# Editing a minibinder against a bacterial SRPBCC family protein

The target is a bacterial SRPBCC family protein.

Target sequence: MVTWHEEKRLDVPIEEAWHIFDRDRLQRLIPGVVQHEVIERKPGVVGSTYRQTYMQGNRLETYIVTDLAYTNQPDFKQNTIGFTLAKIFKLEMTFTLKRLDEKSCQLIYTGKNEGANFVGRSLLSLGGERETEKIVQELLRRVEEEASQLRT

Starting minibinder: MPSLRDPEDYESLARALIFEAGQEAPDDDEAPARLRRFARGEVPEFLQKNSPPGQLYARASDEDKERVRALVAEALERVE

In silico complex, binder last:
């Protein structure tokens, strides 16, 4: 299993920053996702489902993403999503914003990737931490790009 | 795209081949056996020849093939 925990200050008010993580727009943040489609929105968010298409080399994989947890408070916002990729990886990702002041907030990006079978565990044992770090850092870079556009 | 002109790409190729072996075997029951045979140097029967990773492996020198197989063997031992 590989886990991550990253923190980053965003120089954007928390209410504006939260739109960066709108589930209608997740393909903009997640490396490799080329399509994202809402299947069902639930009023409380939890249990909402989305179909994503991920590109691995020249191969496309389609899977269902589920909202597992959701909180939206003026000073604390959090969303957890889960999915299984290619039958080999079981992932959970949590996006957290904490208000710092009127013009800034702190992003906390956490998650885990479990090998769902022998192949998934083998791939994670072979450079899984290094590959996860690359994907995590690219997501943070994309978040900063979105935040930067909000400031201009 | 993986390239064996950069020695650090052997790990990327090994991971792509493990991934392809898992996609070949329904429910993953035969993937461990296929990967172990591959790691021992047996000619793989799954269709990596028709994929970018399979084509790169097929063109690789014997020495480079051995490096890729050794990485797969290490990964399999860590899971078992």
């Amino acid at each position: 299993m590989v886990t991550w925990h990253e923190e980053k200050r965003l120089d954007v008010p928390i209410e504006e920053a939260w739109h960066i993580f709108d589930r209608d727009r997740l393909q903009r943040l997640i490396p490799g996702v080329v399509q994202h489609e809402v299947i069902e929105r639930k009023p409380g968010v939890v249990g909402s489902t989305y179909r994503q298409t991920y590109m691995q080399g020249n191969r496309l994989e389609t899977y269902i993403v589920t909202d597992l947890a959701y909180t939206n408070q003026p000073d604390f916002k959090q969303n957890t999503i889960g999915f299984t990729l290619a039958k080999i990886f079981k992932l959970e990702m949590t996006f957290t914003l904490k208000r710092l002041d009127e013009k800034s907030c702190q992003l906390i990006y956490t998650g885990k990737n479990e090998g769902a079978n022998f192949v998934g565990r083998s791939l994670l044992s072979l450079g899984g931490e290094r590959e996860t770090e690359k994907i995590v850092q690219e997501l943070l870079r994309r978040v900063e790009e979105e935040a930067s556009q909000l400031r201009t | 795209m993986p390239s064996l002109r950069d020695p650090e790409d052997y790990e990327s190729l090994a991971r792509a081949l493990i991934f392809e072996a898992g996609q070949e075997a329904p429910d993953d029951d035969e993937a461990p056996a296929r990967l172990r045979r591959f790691a021992r140097g047996e000619v793989p029967e799954f269709l990596q020849k028709n994929s970018p990773p399979g084509q790169l492996y097929a063109r690789a020198s014997d020495e480079d093939k051995e490096r890729v197989r050794a990485l797969v063997a290490e990964a399999l031992e860590r899971v078992e």

All structures and binding effects described here are computed predictions, and none is an experimental measurement.

## Binder helices 1 and 5

What do F19I and G22S in helix 1 do?

Result: Predicted affinity decreases, so the starting sequence remains the working design. The binder's F19 spans target Q56, A86, I88 and L123, while isoleucine reaches only L123. S22 meets target V119 more closely than glycine does, but apparently cannot make up for the missing ring.

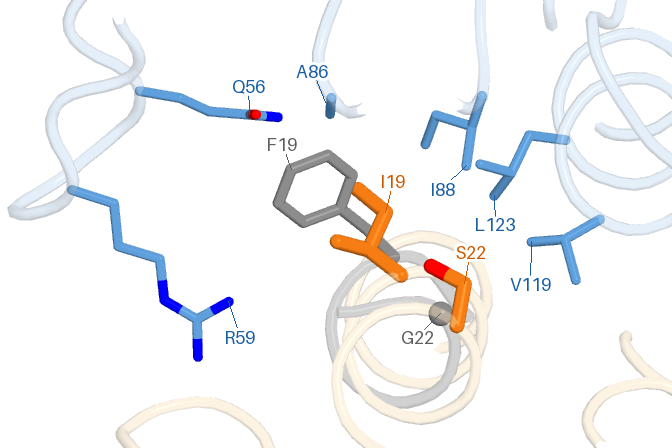
F19I and G22S near target Q56, A86, I88, V119 and L123, with old side chains gray, new ones orange and target residues blue. These views use one predicted model apiece and draw its polar contacts as dashes; the discussion ignores those that don't recur across predictions.

How do L76Y and R78A in helix 5 fare?

Result: Predicted binding is about the same, and neither edit is kept. Tyrosine rests against target F118 as leucine does, and binder L35 joins it. Alanine gives up arginine's hydrogen bond to the target's S125 backbone. Either these changes matter little or they offset each other.

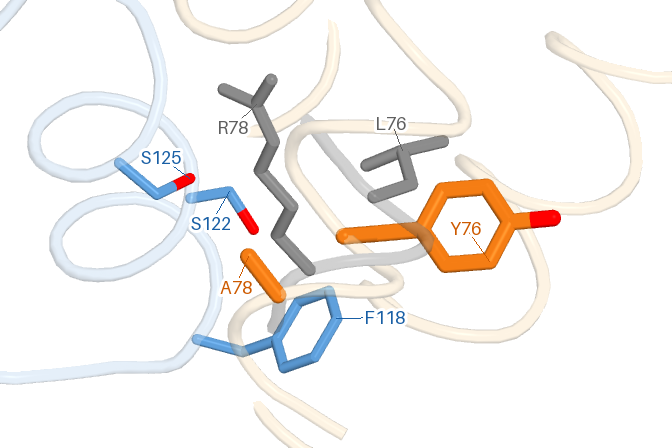
L76Y and R78A beside target F118, S122 and S125.

What happens when helix 1 takes I18M and G22S?

Result: Predicted affinity increases greatly, and this mutant becomes the working design. The longer, flexible methionine keeps isoleucine's contact with target L123 and adds S122. Where glycine only grazes target V119, serine settles against both V119 and I88. Binder P32 and L35 also come to touch V119. G22S appears in the poorer F19I mutant too, which suggests that any benefit from it depends on its neighbors.

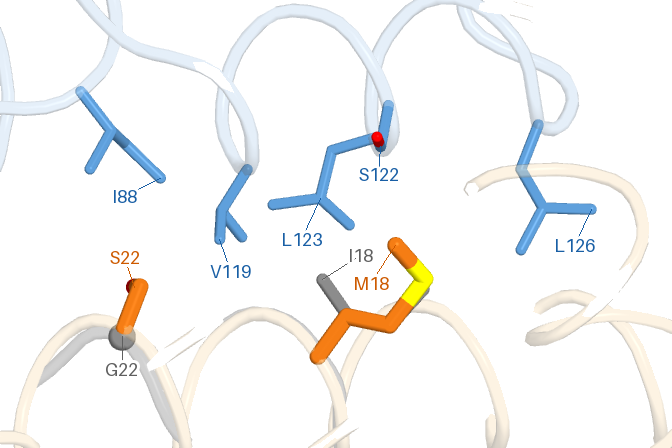
I18M and G22S among target I88, V119, S122 and L123.

## Binder helix 2 and its neighbors

What is the effect of P32V in helix 2 with E74A in helix 5?

Result: Predicted binding is stronger, and both edits join the working design. Proline touches target F118 and V119, valine only F118, and position 74 has no lasting contact either way. Nearby, binder D28 now lies against F118 and hydrogen-bonds to the backbone of F118 and V119. Removing the rigid proline may let helix 2 position D28 better, though neither edit is tested alone.

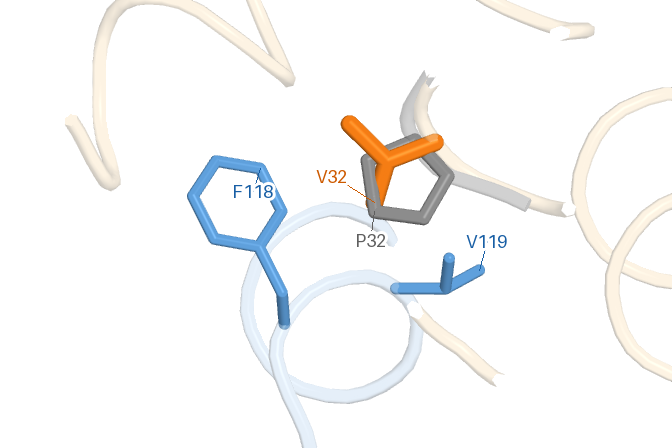
P32V next to target F118 and V119.

How does a mutant with Q23W in helix 1 and A31I in helix 2 compare?

Result: It ranks far worse and is set aside. Tryptophan leans on target R59 but lacks glutamine's hydrogen bond to the A86 backbone. Isoleucine presses on target V119, which alanine only skims. Meanwhile, binder S22 loses V119 and binder D28 loses F118, so the added bulk may displace useful neighbors.

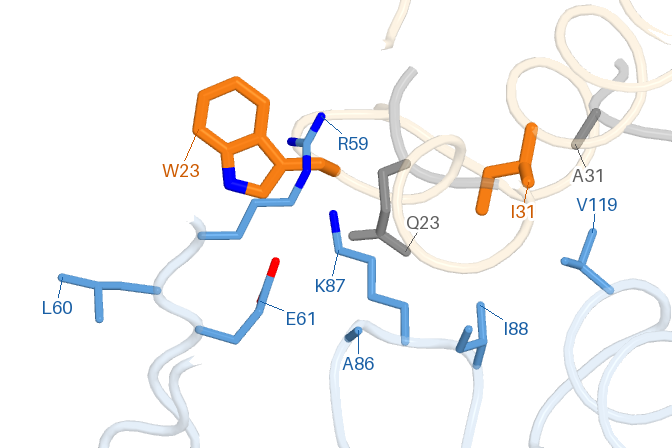
Q23W and A31I with target R59, A86, I88 and V119.

## Around target L123 and L126

What comes of adding aromatic rings with A14F in helix 1 and L71W in helix 5?

Result: Predicted affinity decreases sharply, and the working design stands. F14 reaches target L123 and L126, where alanine scarcely meets L126, and W71 keeps leucine's L126 contact. However, binder R15, M18 and S22 lose target L126, S122 and I88, respectively. Two large rings probably crowd this patch.

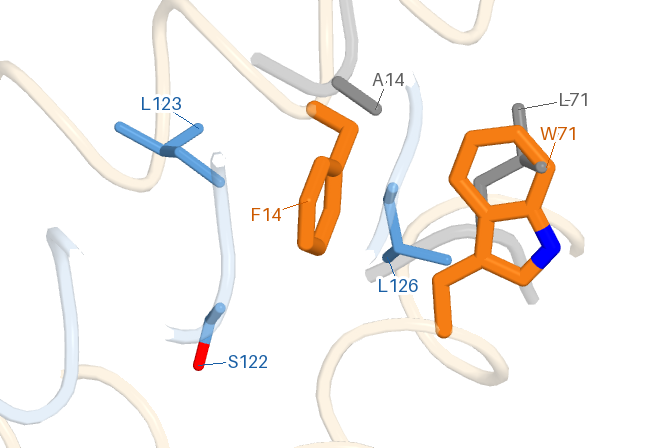
A14F and L71W around target S122, L123 and L126.

What about R15W in helix 1 with A75F in helix 5?

Result: This is a far poorer predicted binder, and it is dropped. In the working design, R15 lies along target L123, L126 and E131 and hydrogen-bonds to the L126 backbone. Binder A75 fits against target S122 and L126, with its backbone bonded to S122. The mutant cannot be placed reliably on the target, so crowding by the rings is only a guess.

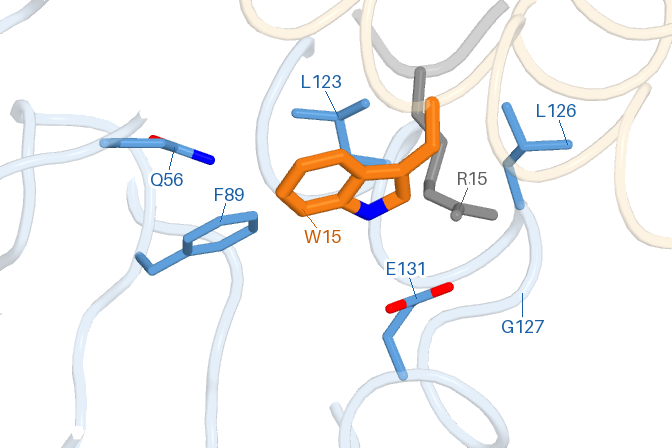
R15W with target L123, L126 and E131.

How do R15F and S22V change helix 1?

Result: Predicted binding is much weaker, so neither edit stays. Valine preserves serine's contacts with target I88 and V119. Phenylalanine keeps target L123 and finds F89, but gives up L126 and E131. Binder E8 also loses its salt bridge to target K134, and binder D28 loses F118. Arginine's charge and hydrogen bonding plausibly suit this partly acidic site better than a ring.

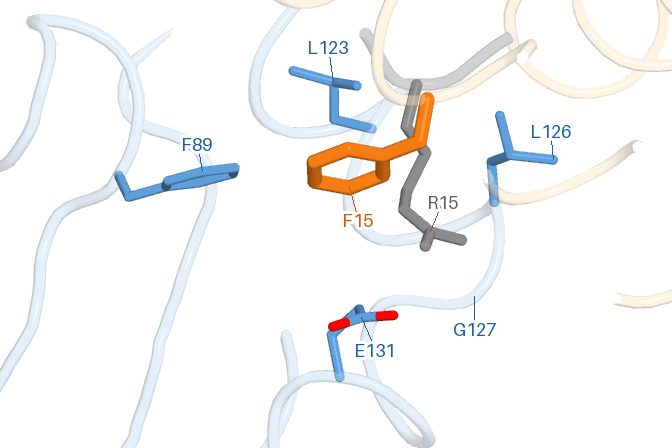
R15F near target F89, L123, L126 and E131.

## The margins of the interface

Do R34Q in helix 2 and P52A in helix 4 make a difference?

Result: The mutant ranks about the same and is not adopted. Neither position holds a steady contact with the target before or after, which fits the neutral outcome.

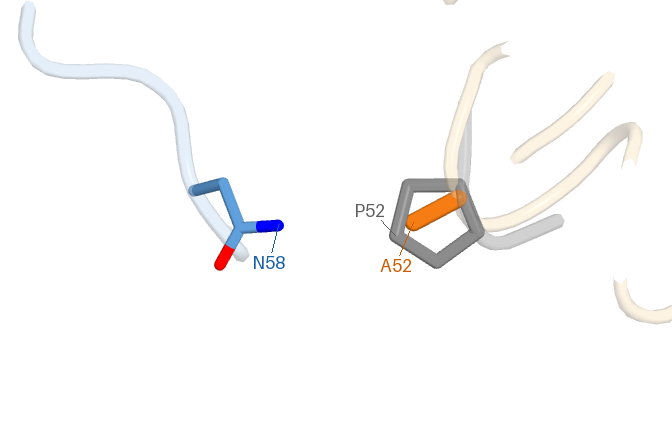
P52A and target N58.

## Target A86 to I88 and N117 to V119

What follows from F19L in helix 1 and A75S in helix 5?

Result: The pair is expected to hurt and is left out. Serine reproduces alanine's contacts, but leucine trades target A86 and I88 for Q56. Binder S22 and Q23 also let go of I88 and A86, suggesting that the F19 ring helps seat this stretch of helix.

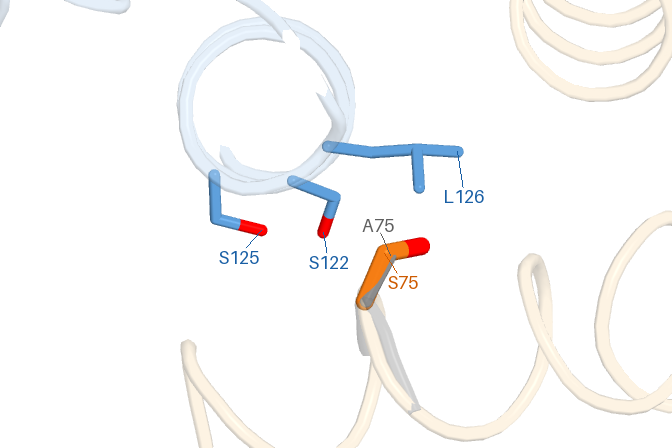
A75S beside target S122, S125 and L126.

How do two asparagines, F19N in helix 1 and D28N in helix 2, perform?

Result: Predicted affinity decreases greatly, and both are discarded. Polar N19 hydrogen-bonds to target Q56 but leaves A86 and I88, while binder S22 loses I88 and V119. N28 bonds to target N117 and the V119 backbone but no longer holds F118. The new hydrogen bonds seem a poor exchange for the lost packing.

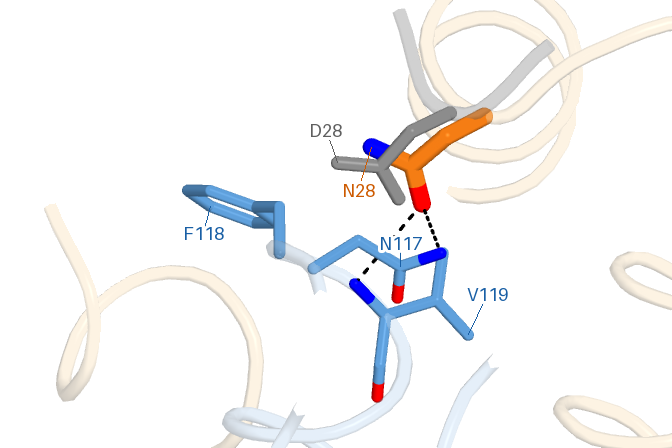
D28N with target N117, F118 and V119.

What do L76A in helix 5 and E80I at the binder's C-terminus do?

Result: The mutant ranks far worse and is not kept. Both positions still touch target F118, so their own contacts explain little. Binder D28, however, loses its bonds to the F118 and V119 backbone. Altered packing around the F118 ring may be felt in helix 2.

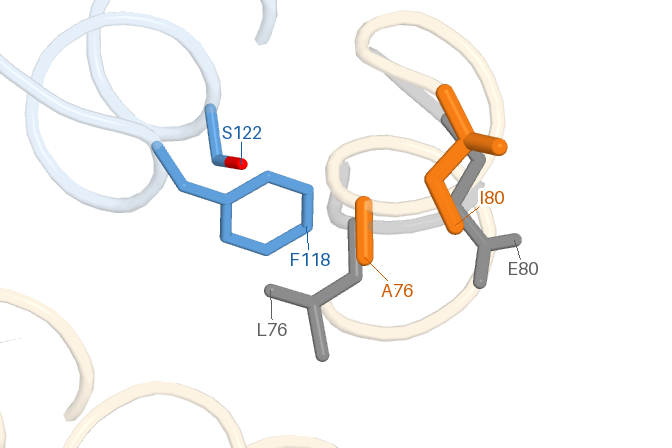
L76A and E80I near target F118 and S122.

What if Q23D in helix 1 is paired with D28S in helix 2?

Result: Predicted binding is weaker, leaving the working design unchanged. D23 forms a salt bridge with target R59 in place of the A86 backbone bond. S28 touches only target N117, probably too short to replace aspartate's bonds to the F118 and V119 backbone. Binder S22 also loses its packing.

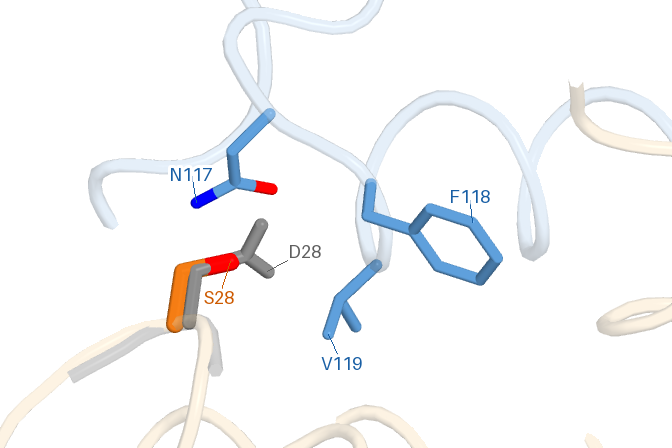
D28S alongside target N117, F118 and V119.

## Along the target helices from F118 to K134

How does helix 1 respond to E8P and M18L?

Result: Predicted affinity decreases, and the edits are dropped. Proline removes the binder's salt bridge to target K134, along with a possible repulsion from E131. Leucine retains target L123 but, like the original isoleucine, misses S122. Binder R15, S22 and D28 shed contacts too, and either edit could be responsible.

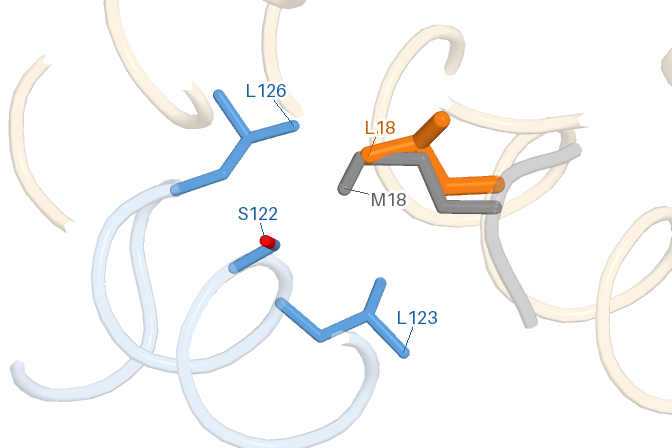
M18L with target S122, L123 and L126.

What happens with A31W in helix 2 and V79L in helix 5?

Result: The mutant is a much poorer predicted binder and is set aside. Tryptophan extends over target F118, V119 and S122, while leucine keeps valine's F118 and S122 contacts but loses R121. The binder shifts on the target, and its E11, R15 and M18 lose packing. The large ring may wedge it out of position.

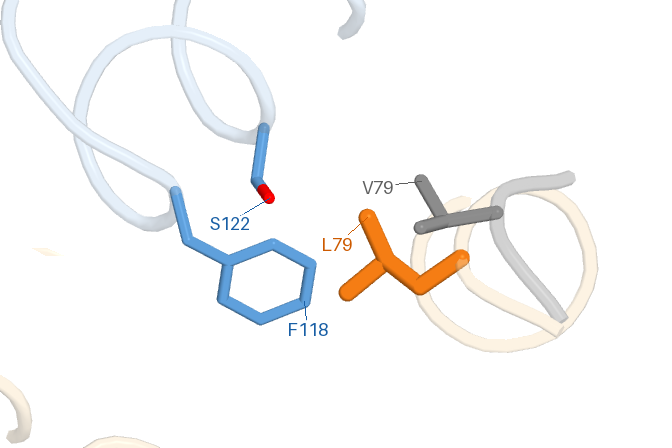
V79L near target F118 and S122, with the old binder laid onto the new pose.

Where do S22G in helix 1 and V79I in helix 5 lead?

Result: This mutant ranks worse, so the working design stays. Glycine only brushes target K87 and V119, giving up serine's fit against I88 and V119. Isoleucine keeps valine's partners, yet binder A75 loses its bond to target S122, and binder L35 leaves V119. Both a gap at 22 and extra bulk at 79 may contribute.

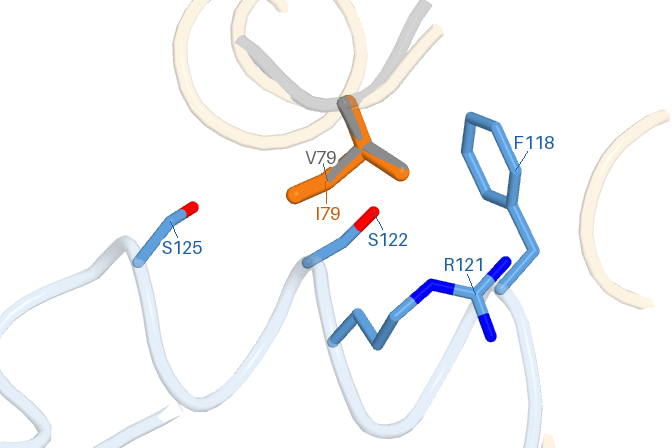
V79I among target F118, R121, S122 and S125.

What is the outcome of D9E and F19I in helix 1?

Result: Predicted binding is weaker, and neither is retained. Position 9 makes no stable target contact in either form. I19 touches target L123 instead of A86 and I88, and binder Q23 loses its A86 bond. Both F19I mutants fall behind, pointing to the missing ring as the likely cause.

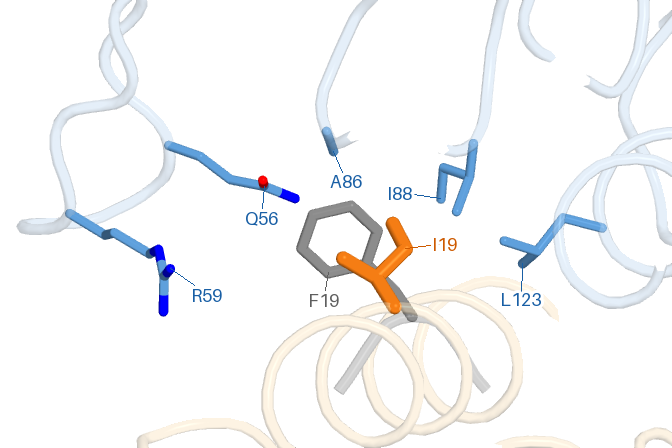
F19I with target Q56, A86, I88 and L123.

How does M18L in helix 1 fare with V79D in helix 5?

Result: The combination is expected to hurt and is not carried forward. Leucine again misses target S122. Aspartate leaves target F118 and S122 and hardly reaches R121, forming no salt bridge despite the opposite charge. Binder R78 also loses a hydrogen bond to target S125. Nonpolar packing seems to suit position 79 better.

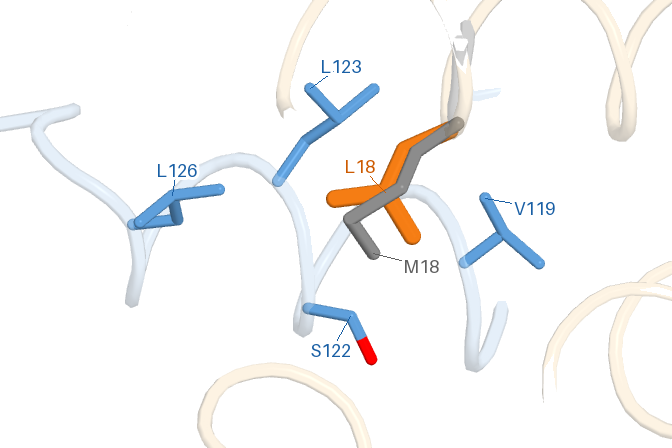
M18L beside target V119, S122, L123 and L126.

What do E11N in helix 1 and A31Y in helix 2 bring?

Result: Predicted affinity decreases steeply, and the mutant is discarded. Shorter, neutral asparagine loses the salt bridge to target R130 and most of the contact with L126. Tyrosine covers target F118 and V119 and hydrogen-bonds to S122, but binder E8, S22 and Q23 lose contacts. As in the other mutants that enlarge position 31, local gains come with losses elsewhere.

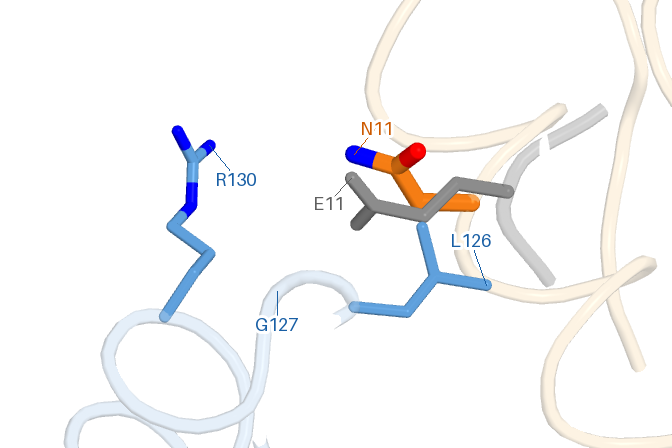
E11N near target L126, G127 and R130.

## The whole interface

The best design carries I18M, G22S, P32V and E74A. It ranks far better than the start, and its interface is predicted with confidence.

Final sequence: MPSLRDPEDYESLARALMFEASQEAPDDDEAVARLRRFARGEVPEFLQKNSPPGQLYARASDEDKERVRALVAAALERVE

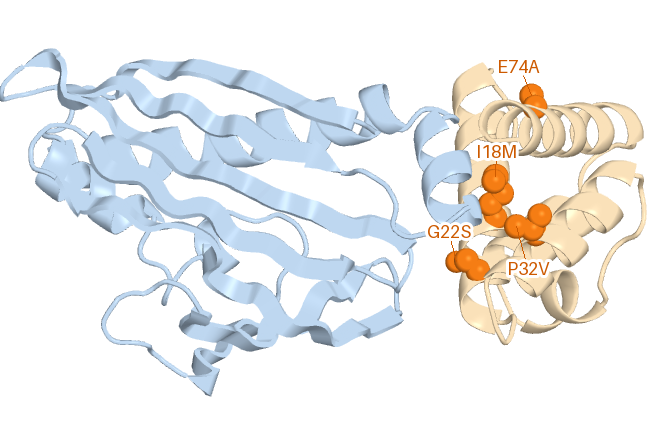
The final complex, with the target pale blue, the binder pale orange and side chains that differ from the start as orange spheres.

What does this target want from a binder?

On binder helix 1, the predictions favor a flexible methionine at 18 for target S122 and L123, phenylalanine at 19 for A86 and I88, and a small serine at 22 for I88 and V119. Around target F118 and V119, they favor moderately sized nonpolar side chains: binder V32, L35, L76 and V79. Binder L71 and a small A75 cover target L126.

Polar contacts frame this packing. Binder R15, Q23 and D28 hydrogen-bond to the target backbone, while acidic E8 and E11 pair with target K134 and R130. Binder positions 34 and 52 appear tolerant of change.

The predictions disfavor replacing F19, trading away those backbone bonds, putting a charge at 79, and adding bulk at 14, 31, 71 or 75. Because every mutant carries two edits, these preferences are inferences, best supported where a pattern repeats, as at 19 and 31.